# A nanobody against an IPT/TIG domain-containing protein

A phenylalanine on a loop marks this site on an IPT/TIG domain-containing protein from Rhodobacterales. Glutamates lie close by in the sequence, and strand residues near the N-terminus complete the surface.

Target sequence: MNIILSPVRLDTQLELFKSGDTLTINGEAFDFSALPAGATLPRAAINCDWIAGDVTRDEAGVLTVPVVLPHGGNAPEETCFPEPLVDVPDGPVELPPYNTEEILE

Starting nanobody: EVQLVESGGGLVQPGGSLRLSCAASGGTISNKPVGWFRQAPGKEREFVAAIYWSGGITAYADSVKGRFTISADNSKNTAYLQMNSLKPEDTAVYYCAKKRSRSSSDWGQGTLVTVSS

Predicted structure:
Amino acid sequence: MNIILSPVRLDTQLELFKSGDTLTINGEAFDFSALPAGATLPRAAINCDWIAGDVTRDEAGVLTVPVVLPHGGNAPEETCFPEPLVDVPDGPVELPPYNTEEILE
Amino acid sequence: EVQLVESGGGLVQPGGSLRLSCAASGGTISNKPVGWFRQAPGKEREFVAAIYWSGGITAYADSVKGRFTISADNSKNTAYLQMNSLKPEDTAVYYCAKKRSRSSSDWGQGTLVTVSS
Repeated sequence: MNIILSPVRLDTQLELFKSGDTLTINGEAFDFSALPAGATLPRAAINCDWIAGDVTRDEAGVLTVPVVLPHGGNAPEETCFPEPLVDVPDGPVELPPYNTEEILE
Repeated sequence: EVQLVESGGGLVQPGGSLRLSCAASGGTISNKPVGWFRQAPGKEREFVAAIYWSGGITAYADSVKGRFTISADNSKNTAYLQMNSLKPEDTAVYYCAKKRSRSSSDWGQGTLVTVSS
């Protein structure tokens, strides 16, 4: 599973958990296992505001899930212009930081 | 490091169209994500669109989805943003950027788009 991150200035936090073809988004599970190779699940068919676009499975069977990435007003560049998450392992999904860490003396 | 130069900005009426270009030199655009961002006066810079894997995958902000199209022409080492159905809210300086690493990118100088009747 690959996850494409669309950065948006939001106050709401995001937690992602992956298990196989299931992505749990803020505690709500979305199972994409029924999506065939080469098919597209339109964004409009998905009842989740955190999904940023159509979910696709390529001919090799790899899912791509577009997800909204919330960030703060002091977010680092890795969050404001994120790279895609490629071949995401099962478990908690590591996301770019919401804001730059405060510097302590 | 890649130098990026945006062009194609200007004054356009609401409902009009513009195509922005982002010409790259000193490196190719095809090996890392390329994106468009915009900043209106007094506002934070915001994400507009990105293209990944030499045009295989695209992403858009909700506010521009269905109206804007990002593309790339690798033979010209140039990325494009086709902007249709322009609204006054689209008025901003538009920047293109190319990822260099996880935490760094190359940025253009920006091109001004003004949508006004």

All structures and shifts in binding came from computation, not experiment. Numbering runs sequentially along each chain, without an antibody scheme, and every change was made in the binder.

At the start, the target's phenylalanine, F81, was surrounded by binder P33, F37, A97 and K99. The binder's CDR2 lay against target I4 and P84, while CDR1 and CDR3 reached the target glutamates E77, E78 and E83. Each trial was compared with the best design up to that point, called the working design.

## The loop around F81 and E83

Trial 1 made K32→R in CDR1, W53→F in CDR2, and S103→Y and S104→T in CDR3, giving a better predicted binder. R32 preserved the salt bridge to target E83. The smaller ring at 53 kept target P84 but let go of I4, and T104, like the serine, only grazed target E77. Y103 rested against target E78, which serine had hardly reached. That added surface may have helped, though no change was tested alone. This became the working design.

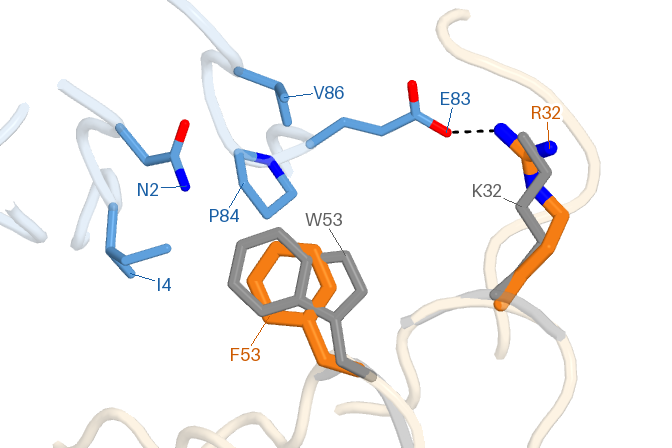
W53→F and K32→R near target I4, E83 and P84, with old side chains gray, new ones orange and target residues blue. Dashes in these pictures mark polar contacts in a single prediction; only those that persist from model to model count as bonds in the text.

Trial 2 combined R32→N and P33→I in CDR1 with R102→H in CDR3, and the calculation disfavored it. I33 extended proline's contact with target F81 to E83 and P84. H102 hydrogen-bonded to target E78 and E83, which arginine had only brushed, and binder S105 gained contact with F81. Neutral N32, however, lost the salt bridge to E83, perhaps a greater loss than those gains could cover.

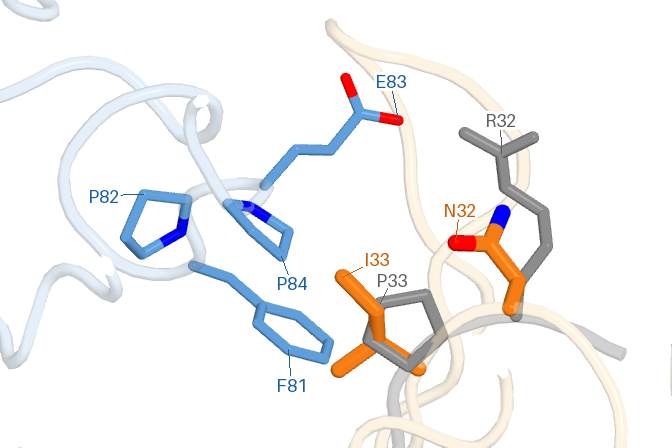
P33→I and R32→N beside target F81, P82, E83 and P84.

Trial 3, with R32→G, Y52→D in CDR2 and K98→R in CDR3, was far less likely to bind, by the model. No reliable pose emerged, so only the old contacts offered clues. Glycine removed the charge paired with target E83, and aspartate put a charge where tyrosine had covered nonpolar target I4 and P84. K98 had scarcely met target F81.

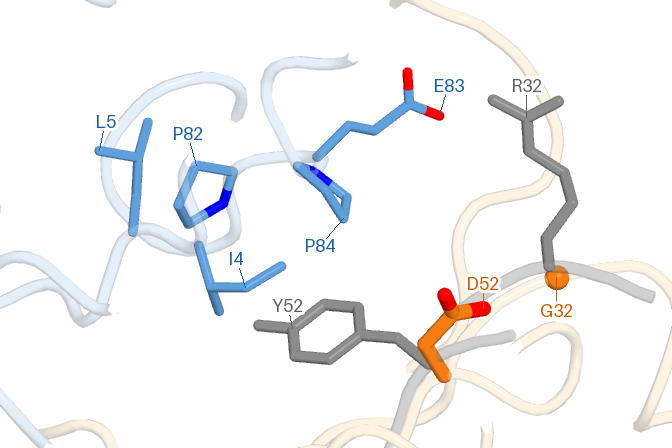
Y52→D and R32→G on the earlier pose, near target I4, E83 and P84.

Trial 4 introduced R32→V, Y52→L, and A97→G and T104→P in CDR3. It was a much poorer predicted binder, with no trustworthy placement. Valine could not form the salt bridge, leucine lacked the flat ring, and glycine removed the methyl group against target F81. Proline may also have constrained the loop near target E77.

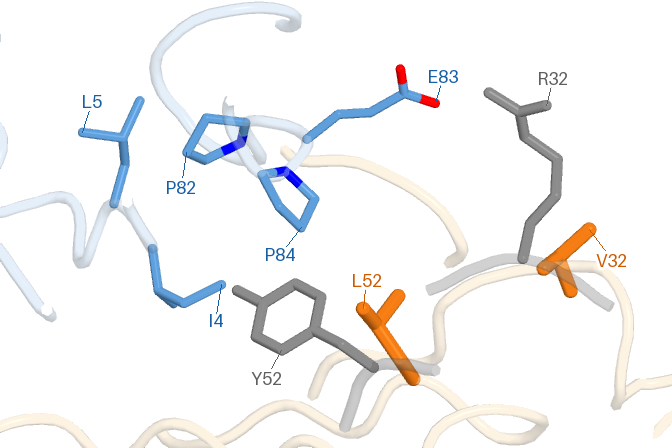
Y52→L and R32→V on the earlier pose, near target I4, E83 and P84.

## CDR3 and the helical glutamates

Trial 5 placed S101→N, Y103→N and S105→N in CDR3 and was disfavored by the calculation. N105 kept the backbone hydrogen bond to target E77, added a side-chain bond and touched F81. Binder R102 gained a backbone hydrogen bond to target E83, while N101 stayed marginal. Short N103 gave up tyrosine's packing on target E78, a plausible cost despite the extra hydrogen bonding.

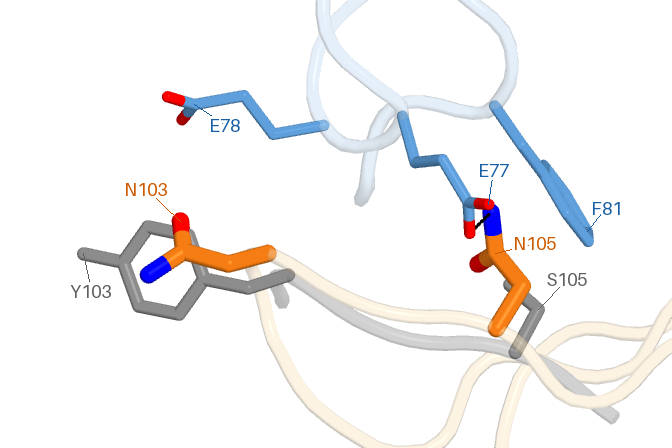
S105→N and Y103→N beside target E77, E78 and F81.

In trial 6, A50→W and I57→L in CDR2 accompanied S101→D and S105→D. Predicted binding fell sharply, and the complex could not be modelled with confidence. Tryptophan may have crowded the small space beside target F81, and leucine reshaped a contact with I4. The aspartates brought negative charge near target E83 and E77, inviting repulsion.

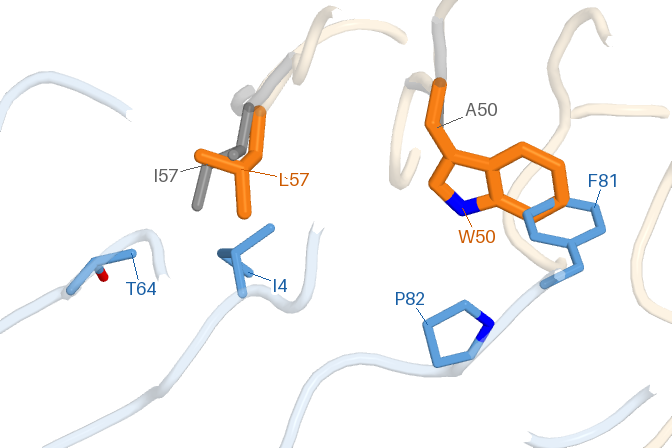
I57→L and A50→W on the earlier pose, near target I4 and F81.

Trial 7 tested A50→V, Y103→L and S105→Y, which the calculation strongly disfavored. It gave no dependable pose. Leucine replaced the ring against target E78, and the other changes added bulk near target F81 and E77. Since S105 had bonded through its backbone, a large side chain might have displaced that part of the loop.

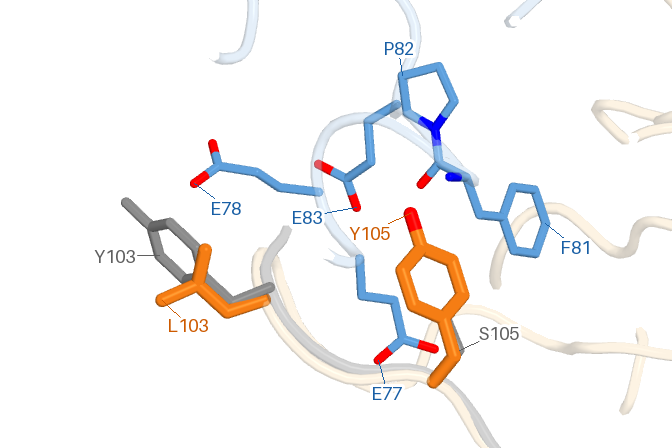
S105→Y and Y103→L on the earlier pose, near target E77, E78 and F81.

## The I4 strand and neighboring loop

Trial 8 joined R32→H and V34→G in CDR1 to Y52→I and I57→K in CDR2. By the model, it was much less likely to bind, and its position was unresolved. Mostly neutral histidine was a doubtful partner for target E83, and glycine may have loosened the binder near F81. Target I4 lost an aromatic neighbor and was offered a charged one.

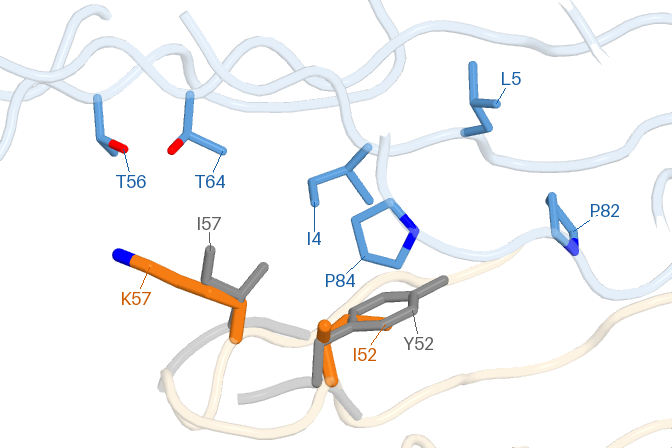
Y52→I and I57→K on the earlier pose, near target I4 and P84.

Trial 9 made I57→M, K99→L in CDR3 and S105→F, yielding a far poorer predicted binder without a credible pose. K99 had lain against target F81 and E83 while hydrogen-bonding to the F81 backbone, a bond leucine's side chain could not supply. Methionine altered the contact with target I4, and phenylalanine again put bulk near E77.

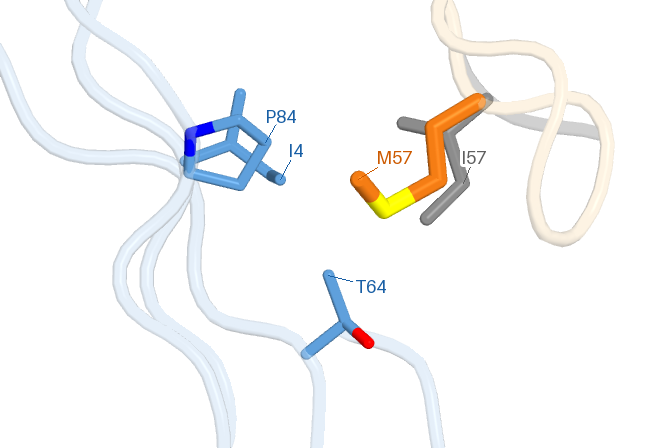
I57→M on the earlier pose, near target I4, T64 and P84.

## The acidic surface and the approach to F81

Trial 10 carried S101→D, T104→G and S105→N and was less likely to bind, by the model. N105 again added a hydrogen bond to target E77 and contact with F81, while D101 and G104 remained peripheral. The contacts did not explain the decline, though repulsion from target E83 or a more flexible loop might have contributed.

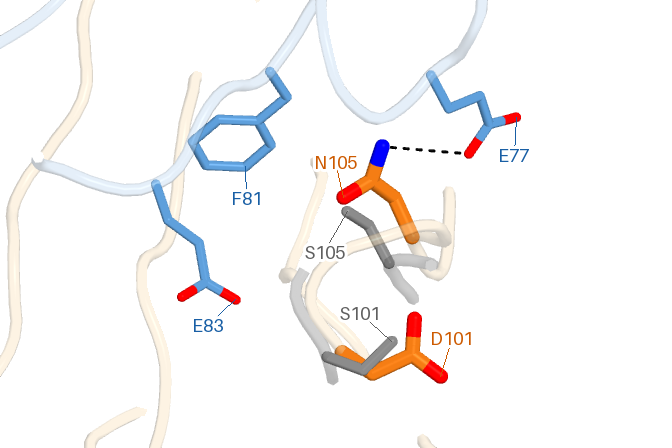
S105→N and S101→D beside target E77, F81 and E83.

Trial 11 brought together F53→L, I57→V and K99→E. The calculation heavily disfavored it and settled on no reliable arrangement. The first two changes trimmed side chains against target P84 and I4. The third removed the donor to the target's F81 backbone and reversed a charge beside E83, arguably the harshest change.

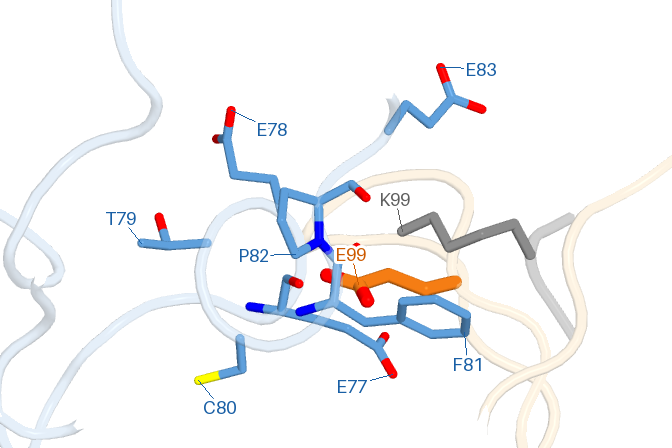
K99→E on the earlier pose, near target E78, F81 and E83.

Trial 12, comprising G35→H in CDR1, Y52→D, K98→L and R102→D, was a much poorer predicted binder. Its pose was uncertain. Histidine added bulk near target F81, and the ring over target I4 and P84 was again gone. K98 and R102 had made only faint contact, but replacing them left CDR3 more negative opposite an acidic surface.

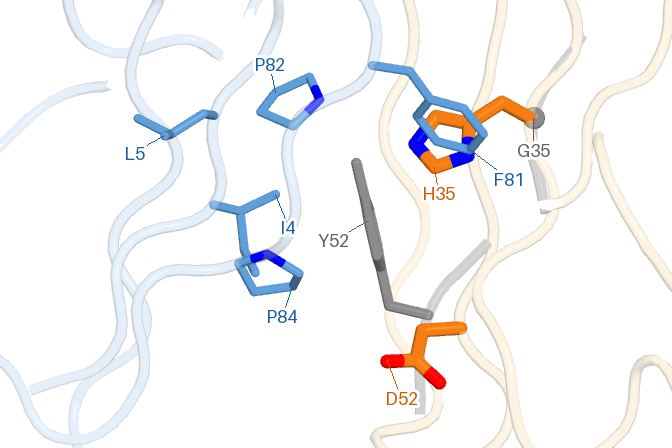
Y52→D and G35→H on the earlier pose, near target I4, F81 and P84.

Trial 13 used G35→E, A59→G in CDR2 and T104→D, and was far less likely to bind, by the model. No convincing complex formed. The original residues had only skimmed the target: G35 at F81, A59 at I4 and S6, and T104 at E77. Crowding near F81 and repulsion near E77 were possible causes.

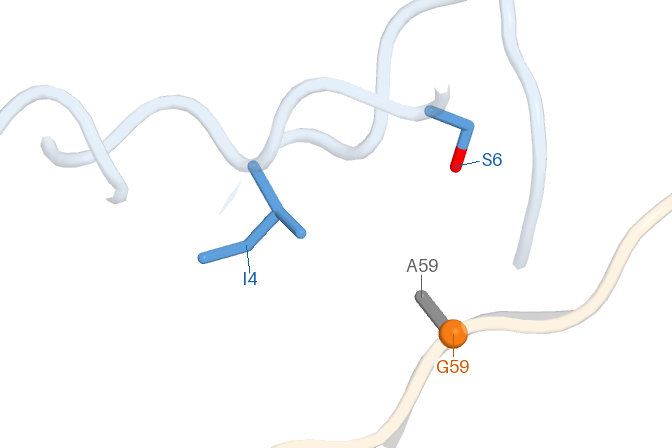
A59→G on the earlier pose, near target I4 and S6.

## CDR2 over N2, I4 and P84

Trial 14 made V34→A, G55→L and I57→A, and was favored by the calculation. G55 had lacked any stable contact, whereas L55 settled against target N2, I4 and P84. A57 largely withdrew from I4, and A34 stayed at the fringe of target F81. Leucine probably took over and extended the nonpolar coverage, although its effect was not isolated. This became the working design.

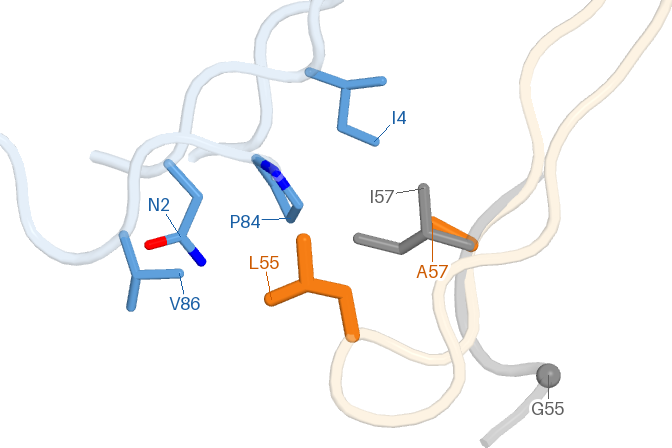
G55→L and I57→A, with the old binder laid onto the new pose, near target N2, I4, P84 and V86.

Trial 15 applied R32→M, Y52→E and Y103→F, producing a far poorer predicted binder. M32 lost the salt bridge to target E83, and E52 kept target P84 but lost I4. Binder K99 also stopped packing against E83, although R102 gained a backbone hydrogen bond to it. F103 still lay against target E78, making positions 32 and 52 the likelier causes.

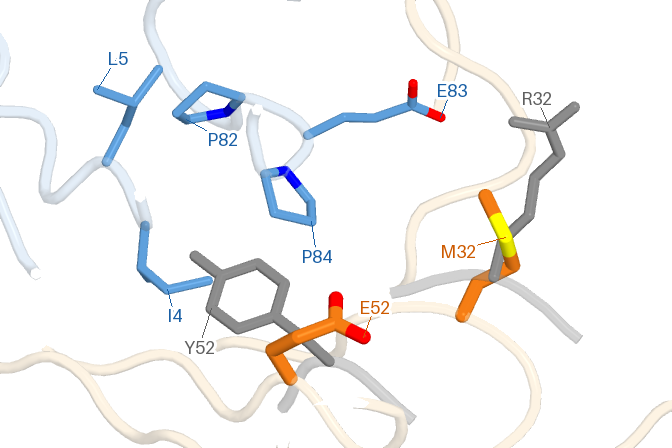
Y52→E and R32→M near target I4, E83 and P84.

## The rim near E78

Trial 16 combined N31→G in CDR1 with F53→S, Y103→R and T104→S, and was about as likely to bind, by the model. Positions 31 and 53 had no lasting contact before or after, and 104 still only brushed target E77. R103 retained the packing on target E78 and added a salt bridge, while binder P33 and R102 gained contacts with E83. These additions brought no clear predicted benefit, so the working design stayed.

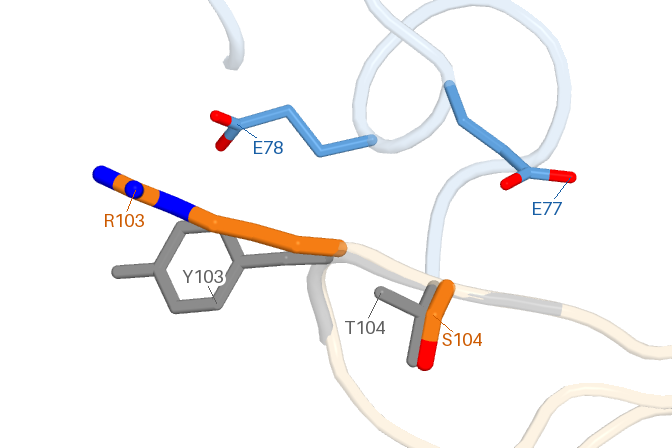
Y103→R and T104→S beside target E77 and E78.

## What the target wants

The best design came from trial 14 and carried K32→R, V34→A, W53→F, G55→L, I57→A, S103→Y and S104→T. It was a far better predicted binder than the start, with a confidently modelled interface.

Final sequence: EVQLVESGGGLVQPGGSLRLSCAASGGTISNRPAGWFRQAPGKEREFVAAIYFSLGATAYADSVKGRFTISADNSKNTAYLQMNSLKPEDTAVYYCAKKRSRYTSDWGQGTLVTVSS

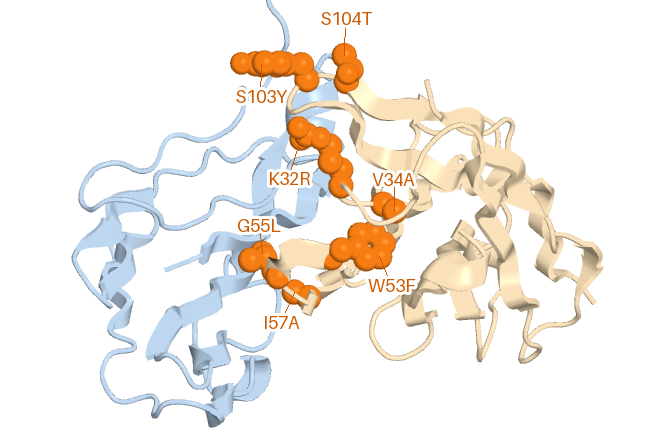
The final complex, with the target pale blue, the binder pale orange and side chains that differ from the start as orange spheres.

Because changes came in groups, these preferences are inferences. The predictions favor enclosing target F81 with binder P33, F37, A97 and K99, whose amine also bonds to its backbone. They favor a positive residue at 32 for target E83, and aromatic Y52 with nonpolar L55 over target I4 and P84. Beside target E78, they favor a side chain at 103 long enough to pack, such as tyrosine or arginine, with R102 supplying a salt bridge.

Target E77 is held by the backbone of small S105 and by framework W107. Elsewhere in the framework, E44 pairs with target R9, F47 covers target S6 and P7, and K65 bonds to the backbone of target A52, though none of these framework residues was varied.

The predictions favor avoiding new acidic residues near the target's glutamates, added bulk at 35, 50 or 105, and the loss of Y52, K99 or the positive charge at 32.